User: What is the starting design, and how does it sit on its target?

The target is an HTH merR-type domain-containing protein from Candidatus Roizmanbacteria, possibly just one domain: MSDKPKNQPSVSLDNLPDLMTIKEVSHLLRVSPLTIKRWGKKGKLPAIRINSRGDRRYKKEVILRLLGEEKKEE

The binder is an antibody Fv: VH: QVQLPESGPRLVKPSETLSLTCSVSGESINSLVSQWTWIRQHPGKGLEWIGNIFQDGDTNYSPSLKTRLTISIDTSKNQFYLRLNSATAADTAVYYCARMTIGIDSSSNLLNSLPVWGQGTTVTVSS VL: DIVMTQSPLSLPVTPGEPASISCRSSQSLLYINGITFHDWYLQKPGQSPQLLIYLVSKRASGVPDRFSGSGSGTYFTLKISRVEAEDVGVYYCMQQGVDSITFGQGTKVEIK

Model: All structures and outcomes here are computed predictions, untested by experiment. H: and L: mark the binder's heavy and light chains, each numbered sequentially; target residues have no prefix.

CDR-H1 and CDR-H2 gather around the target's Trp39, with aspartates meeting Arg38 and Lys42. CDR-H3 covers Leu64 and Leu67 and pairs with the backbone of Val11 and Leu13. The light chain touches Gln8, Val11, Glu24, His27 and Arg30. Each change is compared with the template, the best design so far.

User: Tell me plainly whether H:Leu110Phe is predicted to help or harm binding.

Model: It harms predicted binding badly. This CDR-H3 leucine rests against Val11 and Leu13 and forms a backbone hydrogen bond with Val11. With phenylalanine, no reliable pose emerges; the rigid ring may not fit.

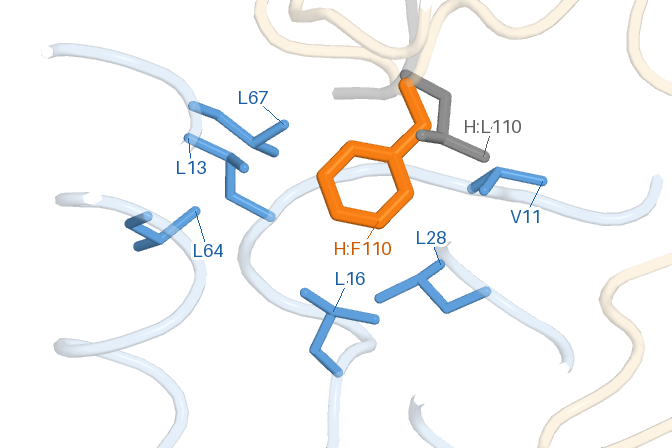
H:Leu110Phe near Val11 and Leu13, with the old side chain gray, the new one orange and target residues blue. Dashes in these pictures mark polar contacts in a single prediction; the text counts only contacts that most of the models share.

User: Is L:Lys58Trp predicted to strengthen or weaken binding?

Model: Neither; predicted binding stays about the same. This CDR-L2 position trades Val11 for Lys4 and Pro5, and the pose shifts. CDR-H3 loses its backbone pairing with Val11 and Leu13, perhaps offset by new bonds from H:Asp56 to Arg38 and H:Asn109 to Asp14.

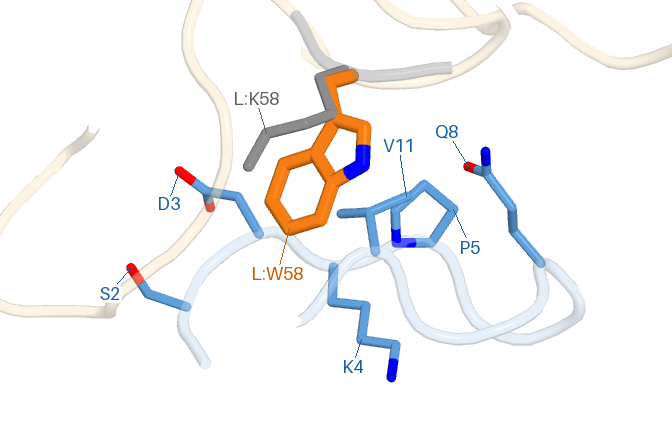
L:Lys58Trp near Lys4, Pro5 and Val11, with the old binder laid onto the new pose.

User: Does H:Leu111Phe favour binding or disfavour it?

Model: The prediction strongly disfavours it. The CDR-H3 leucine only grazes Glu73, yet the variant has no dependable pose. Contacts don't explain this; the leucine may support the loop's shape.

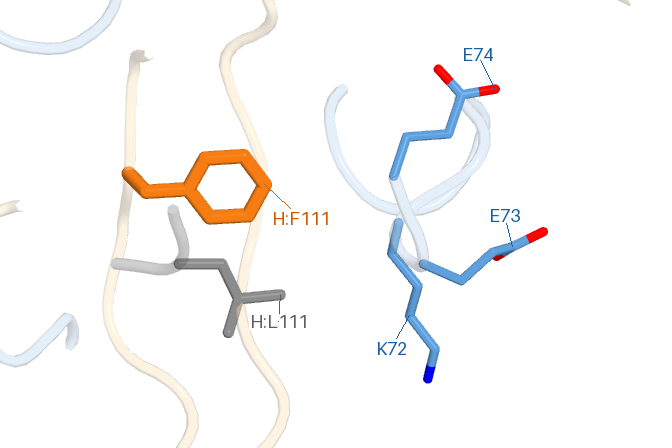
H:Leu111Phe beside Lys72, Glu73 and Glu74.

User: Is H:Asn109Phe expected to help or harm?

Model: It is expected to do considerable harm. The asparagine lies against Ser10, between the CDR-H3 residues that pair with the target's backbone. Phenylalanine leaves the placement uncertain, possibly because a large nonpolar ring suits this polar spot poorly.

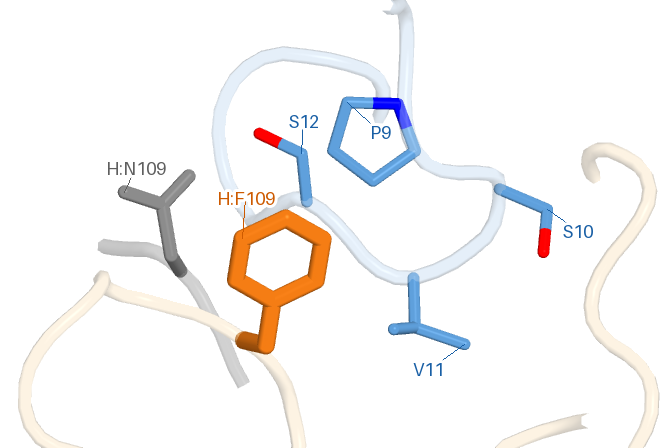
H:Asn109Phe beside Ser10, Val11 and Ser12.

User: Does H:Ser108Asp strengthen or weaken predicted binding?

Model: It stays about level. The serine's backbone hydrogen bond with Leu13 disappears, and aspartate merely brushes Leu13 and Leu64. That CDR-H3 bond seems dispensable.

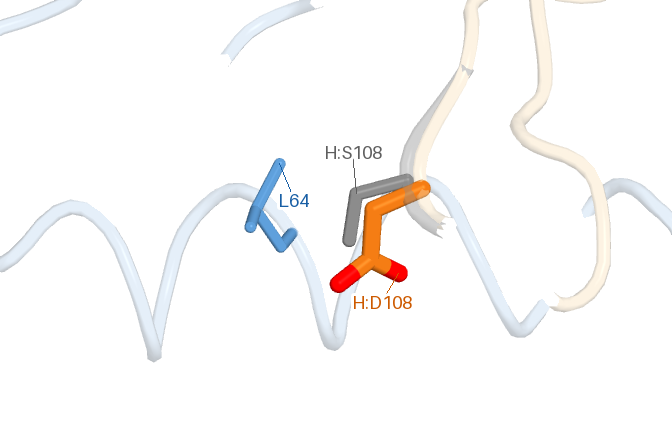
H:Ser108Asp near Leu64.

User: Do the predictions favour H:Asp58Lys?

Model: They disfavour it. This CDR-H2 aspartate hydrogen-bonds to Thr35 and forms a salt bridge with Arg38. Lysine instead puts a positive charge beside that arginine, probably repelling it. H:Asp56 picks up the bridge but loses its bond to Trp39, and L:Arg59 loses its bond to Gln8.

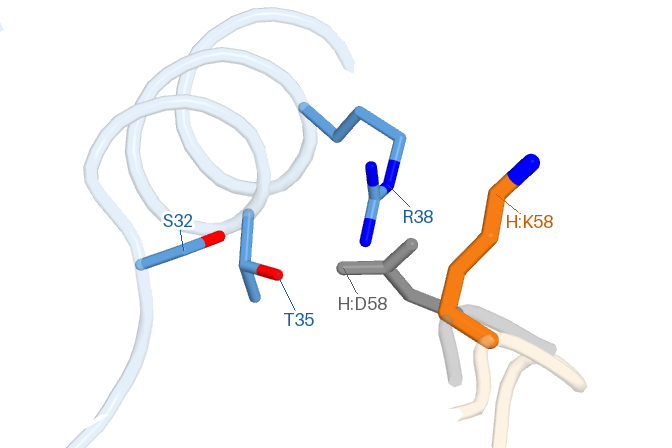
H:Asp58Lys beside Thr35 and Arg38.

User: Plainly, does L:Tyr31Glu help or harm?

Model: It helps predicted binding and joins the template. The CDR-L1 tyrosine simply leans on His27. Glutamate keeps that contact, hydrogen-bonds to the histidine and forms a salt bridge with Arg30, so complementary charge is a plausible reason.

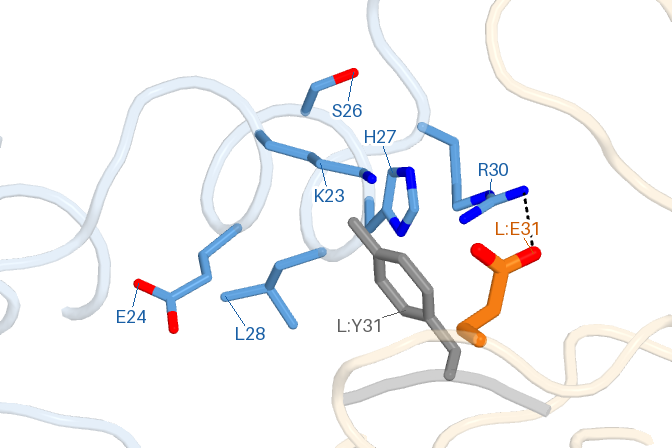
L:Tyr31Glu beside His27 and Arg30.

User: Is H:Leu32Ile/H:Val33Arg predicted to strengthen or weaken binding?

Model: It is predicted to strengthen it, and both CDR-H1 changes carry forward. Isoleucine keeps leucine's contacts with Trp39, Lys44 and Leu66. Where valine touches Trp39 and Glu70, arginine lies along Leu66 and Leu67 and hydrogen-bonds to the Leu67 backbone. Its reach may suit this helix end, but neither change can be credited alone.

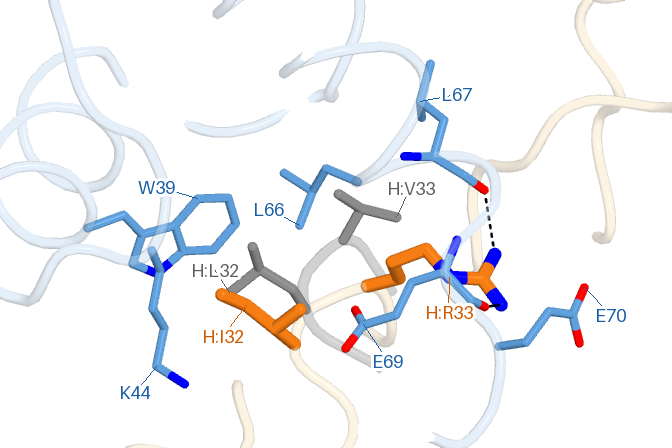
H:Leu32Ile/H:Val33Arg near Trp39, Lys44, Leu66 and Leu67.

User: Does L:Ser57Thr favour binding or disfavour it?

Model: Neither, it seems from the prediction. Threonine settles against Gln8, which the CDR-L2 serine hardly reaches, and H:Arg33 gains a bond to the Leu66 backbone. These additions apparently count for little, and the template keeps serine.

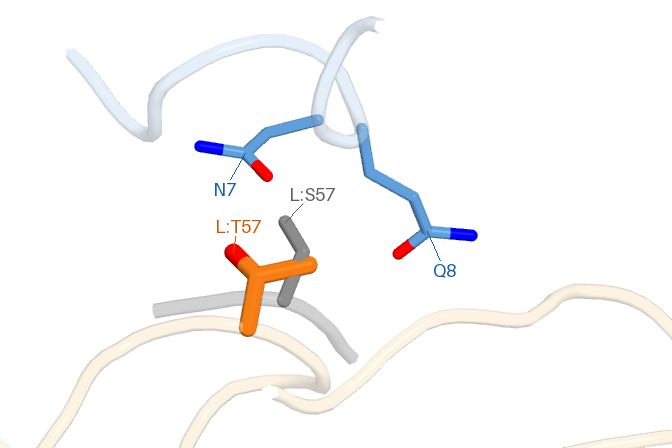
L:Ser57Thr beside Asn7 and Gln8.

User: Tell me whether L:Ile35Arg helps or harms.

Model: It harms predicted binding severely. This CDR-L1 isoleucine contacts Val11 and His27, with its backbone hydrogen-bonded to His27. Arginine yields no convincing pose, perhaps because it is too long and polar for this largely nonpolar site.

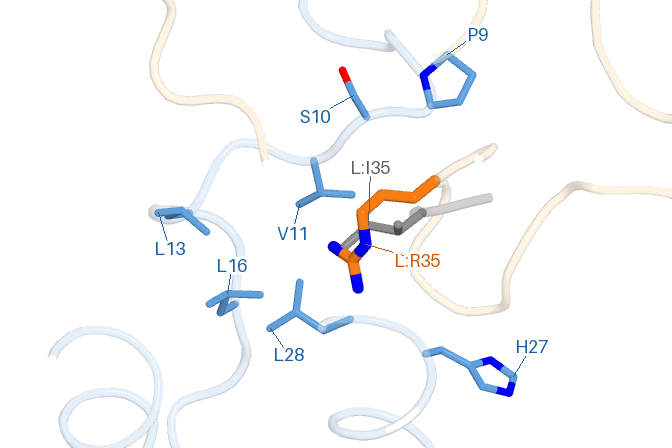
L:Ile35Arg near Val11, His27 and Leu28.

User: Is binding expected to be stronger or weaker with L:Leu55Ile?

Model: Neither; it is expected to be much the same. These similarly sized hydrophobic side chains both meet Val11 from CDR-L2, so branching seems unimportant here. Leucine stays.

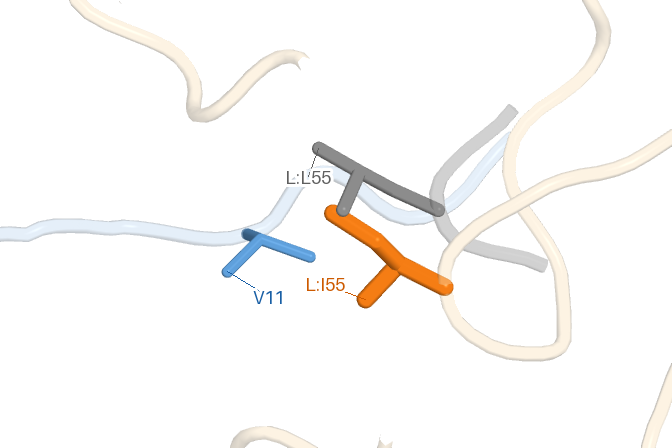
L:Leu55Ile beside Val11.

User: Is H:Ile102Tyr/L:Leu30Ile favoured or disfavoured?

Model: It is disfavoured in the prediction. In CDR-H3, isoleucine sits against Arg30 and Leu67. Tyrosine keeps Leu67 but trades Arg30 for Leu29, bonding to its backbone. In CDR-L1, position 30 loses its faint touch on His27. The pose shifts, breaking the bonds from H:Gln35 to Arg30 and L:Ile35 to His27. Either change could be responsible.

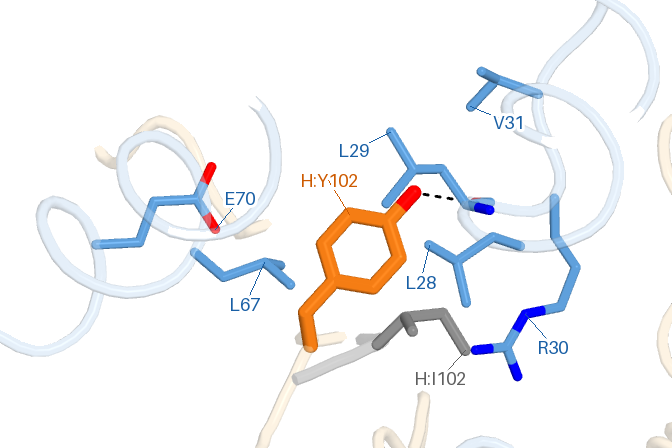
H:Ile102Tyr near Leu29, Arg30 and Leu67.

User: Does L:Gln96Arg help or harm predicted binding?

Model: It harms it. Both residues contact Arg30 from CDR-L3 and hydrogen-bond to it through their backbone, and H:Arg33 even gains a bond to Leu66. The contacts don't account for the decline, though a positive charge near Arg30 might.

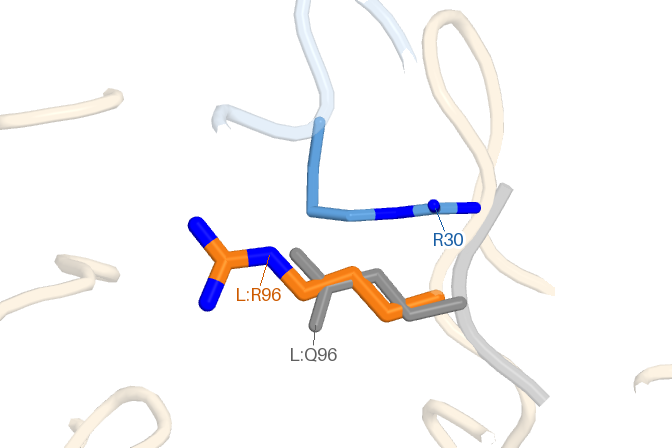
L:Gln96Arg beside Arg30.

User: Is H:Ile102Lys predicted to strengthen or weaken binding?

Model: It is predicted to weaken it greatly. Lysine bonds to the Leu29 backbone but gives up isoleucine's packing against Arg30 and Leu67. H:Gln35 loses its Arg30 bond, and L:Ile32 leaves Lys23 and His27. L:Glu31 regains its bonds to His27 and Arg30, which have lapsed in the template, but this apparently cannot replace a compact hydrophobic fit.

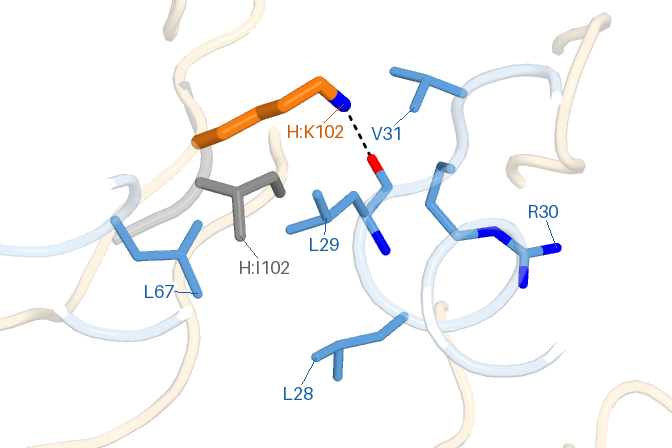
H:Ile102Lys near Leu29, Arg30 and Leu67.

User: Does L:Lys58Ser favour binding or disfavour it?

Model: It favours predicted binding and enters the template. By now the lysine only skims Ser10, whereas serine hydrogen-bonds to the Pro9 backbone. Tryptophan also removes the charge, without benefit in the earlier template, so serine's small size and hydroxyl are the likelier explanation.

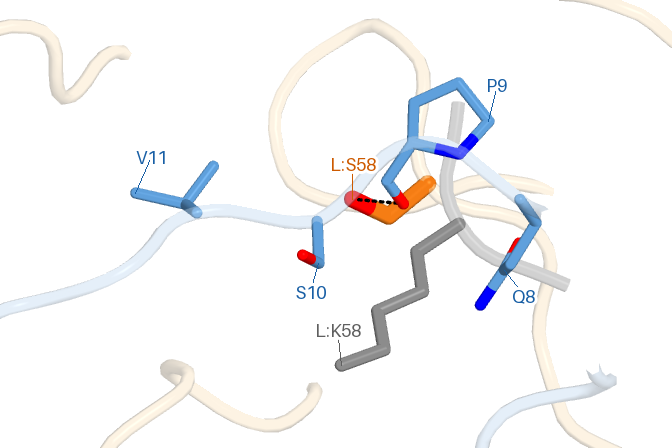
L:Lys58Ser beside Pro9 and Ser10.

User: Tell me plainly whether H:Ile102Met/L:Ile35Phe helps or harms.

Model: It harms predicted binding markedly. Methionine keeps Leu29 and Leu67 but loses Arg30. Phenylalanine abandons His27, backbone bond included, for Val11, Leu13 and Leu28. The pose shifts, and despite new heavy-chain contacts with Leu29 and Leu67, the H:Gln35 bond to Arg30, H:Ser108 pairing with Leu13 and H:Ile104 packing on Leu64 all go. The two changes' effects cannot be separated.

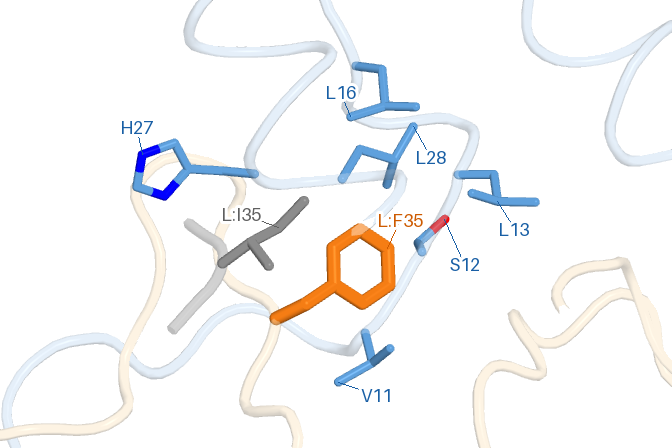
L:Ile35Phe near Val11, Leu13, His27 and Leu28.

User: Which design is best overall?

Model: The one carrying H:Leu32Ile/H:Val33Arg/L:Tyr31Glu/L:Lys58Ser. Its predicted binding is far better than the starting design's, with moderate confidence in the interface.

Its sequence is: VH: QVQLPESGPRLVKPSETLSLTCSVSGESINSIRSQWTWIRQHPGKGLEWIGNIFQDGDTNYSPSLKTRLTISIDTSKNQFYLRLNSATAADTAVYYCARMTIGIDSSSNLLNSLPVWGQGTTVTVSS VL: DIVMTQSPLSLPVTPGEPASISCRSSQSLLEINGITFHDWYLQKPGQSPQLLIYLVSSRASGVPDRFSGSGSGTYFTLKISRVEAEDVGVYYCMQQGVDSITFGQGTKVEIK

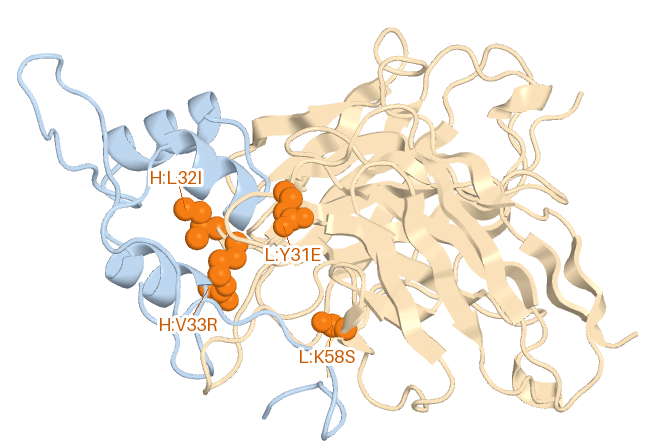
The final complex, with the target pale blue, the binder pale orange and side chains that differ from the start as orange spheres.

User: What does this target want from a binder?

Model: The predictions favour aliphatic side chains on its hydrophobic surface: H:Ile102 against Leu29, Arg30 and Leu67, H:Ile104 against Leu13, Leu64 and Leu67, and H:Leu110 against Leu13 and Leu28. H:Ile32 and H:Phe54 cover Trp39, while H:Arg33, favoured together with H:Ile32, reaches Leu66 and Leu67.

Around that surface, they favour acidic H:Asp56 and H:Asp58 facing Arg38, and small, polar L:Ser58 beside Pro9. L:Glu31 is preferred to tyrosine, although its bonds are absent from the final model. L:Ile35 holds His27, and H:Gln35 and L:Gln96 hold Arg30. Every design replacing H:Ile102 loses the H:Gln35 bond and fares worse.

The predictions argue against phenylalanine at H:109 to H:111, and against positive charge at H:58, H:102, L:35 or L:96. They give little reward for a new contact that comes at the cost of the existing fit around His27 and Arg30.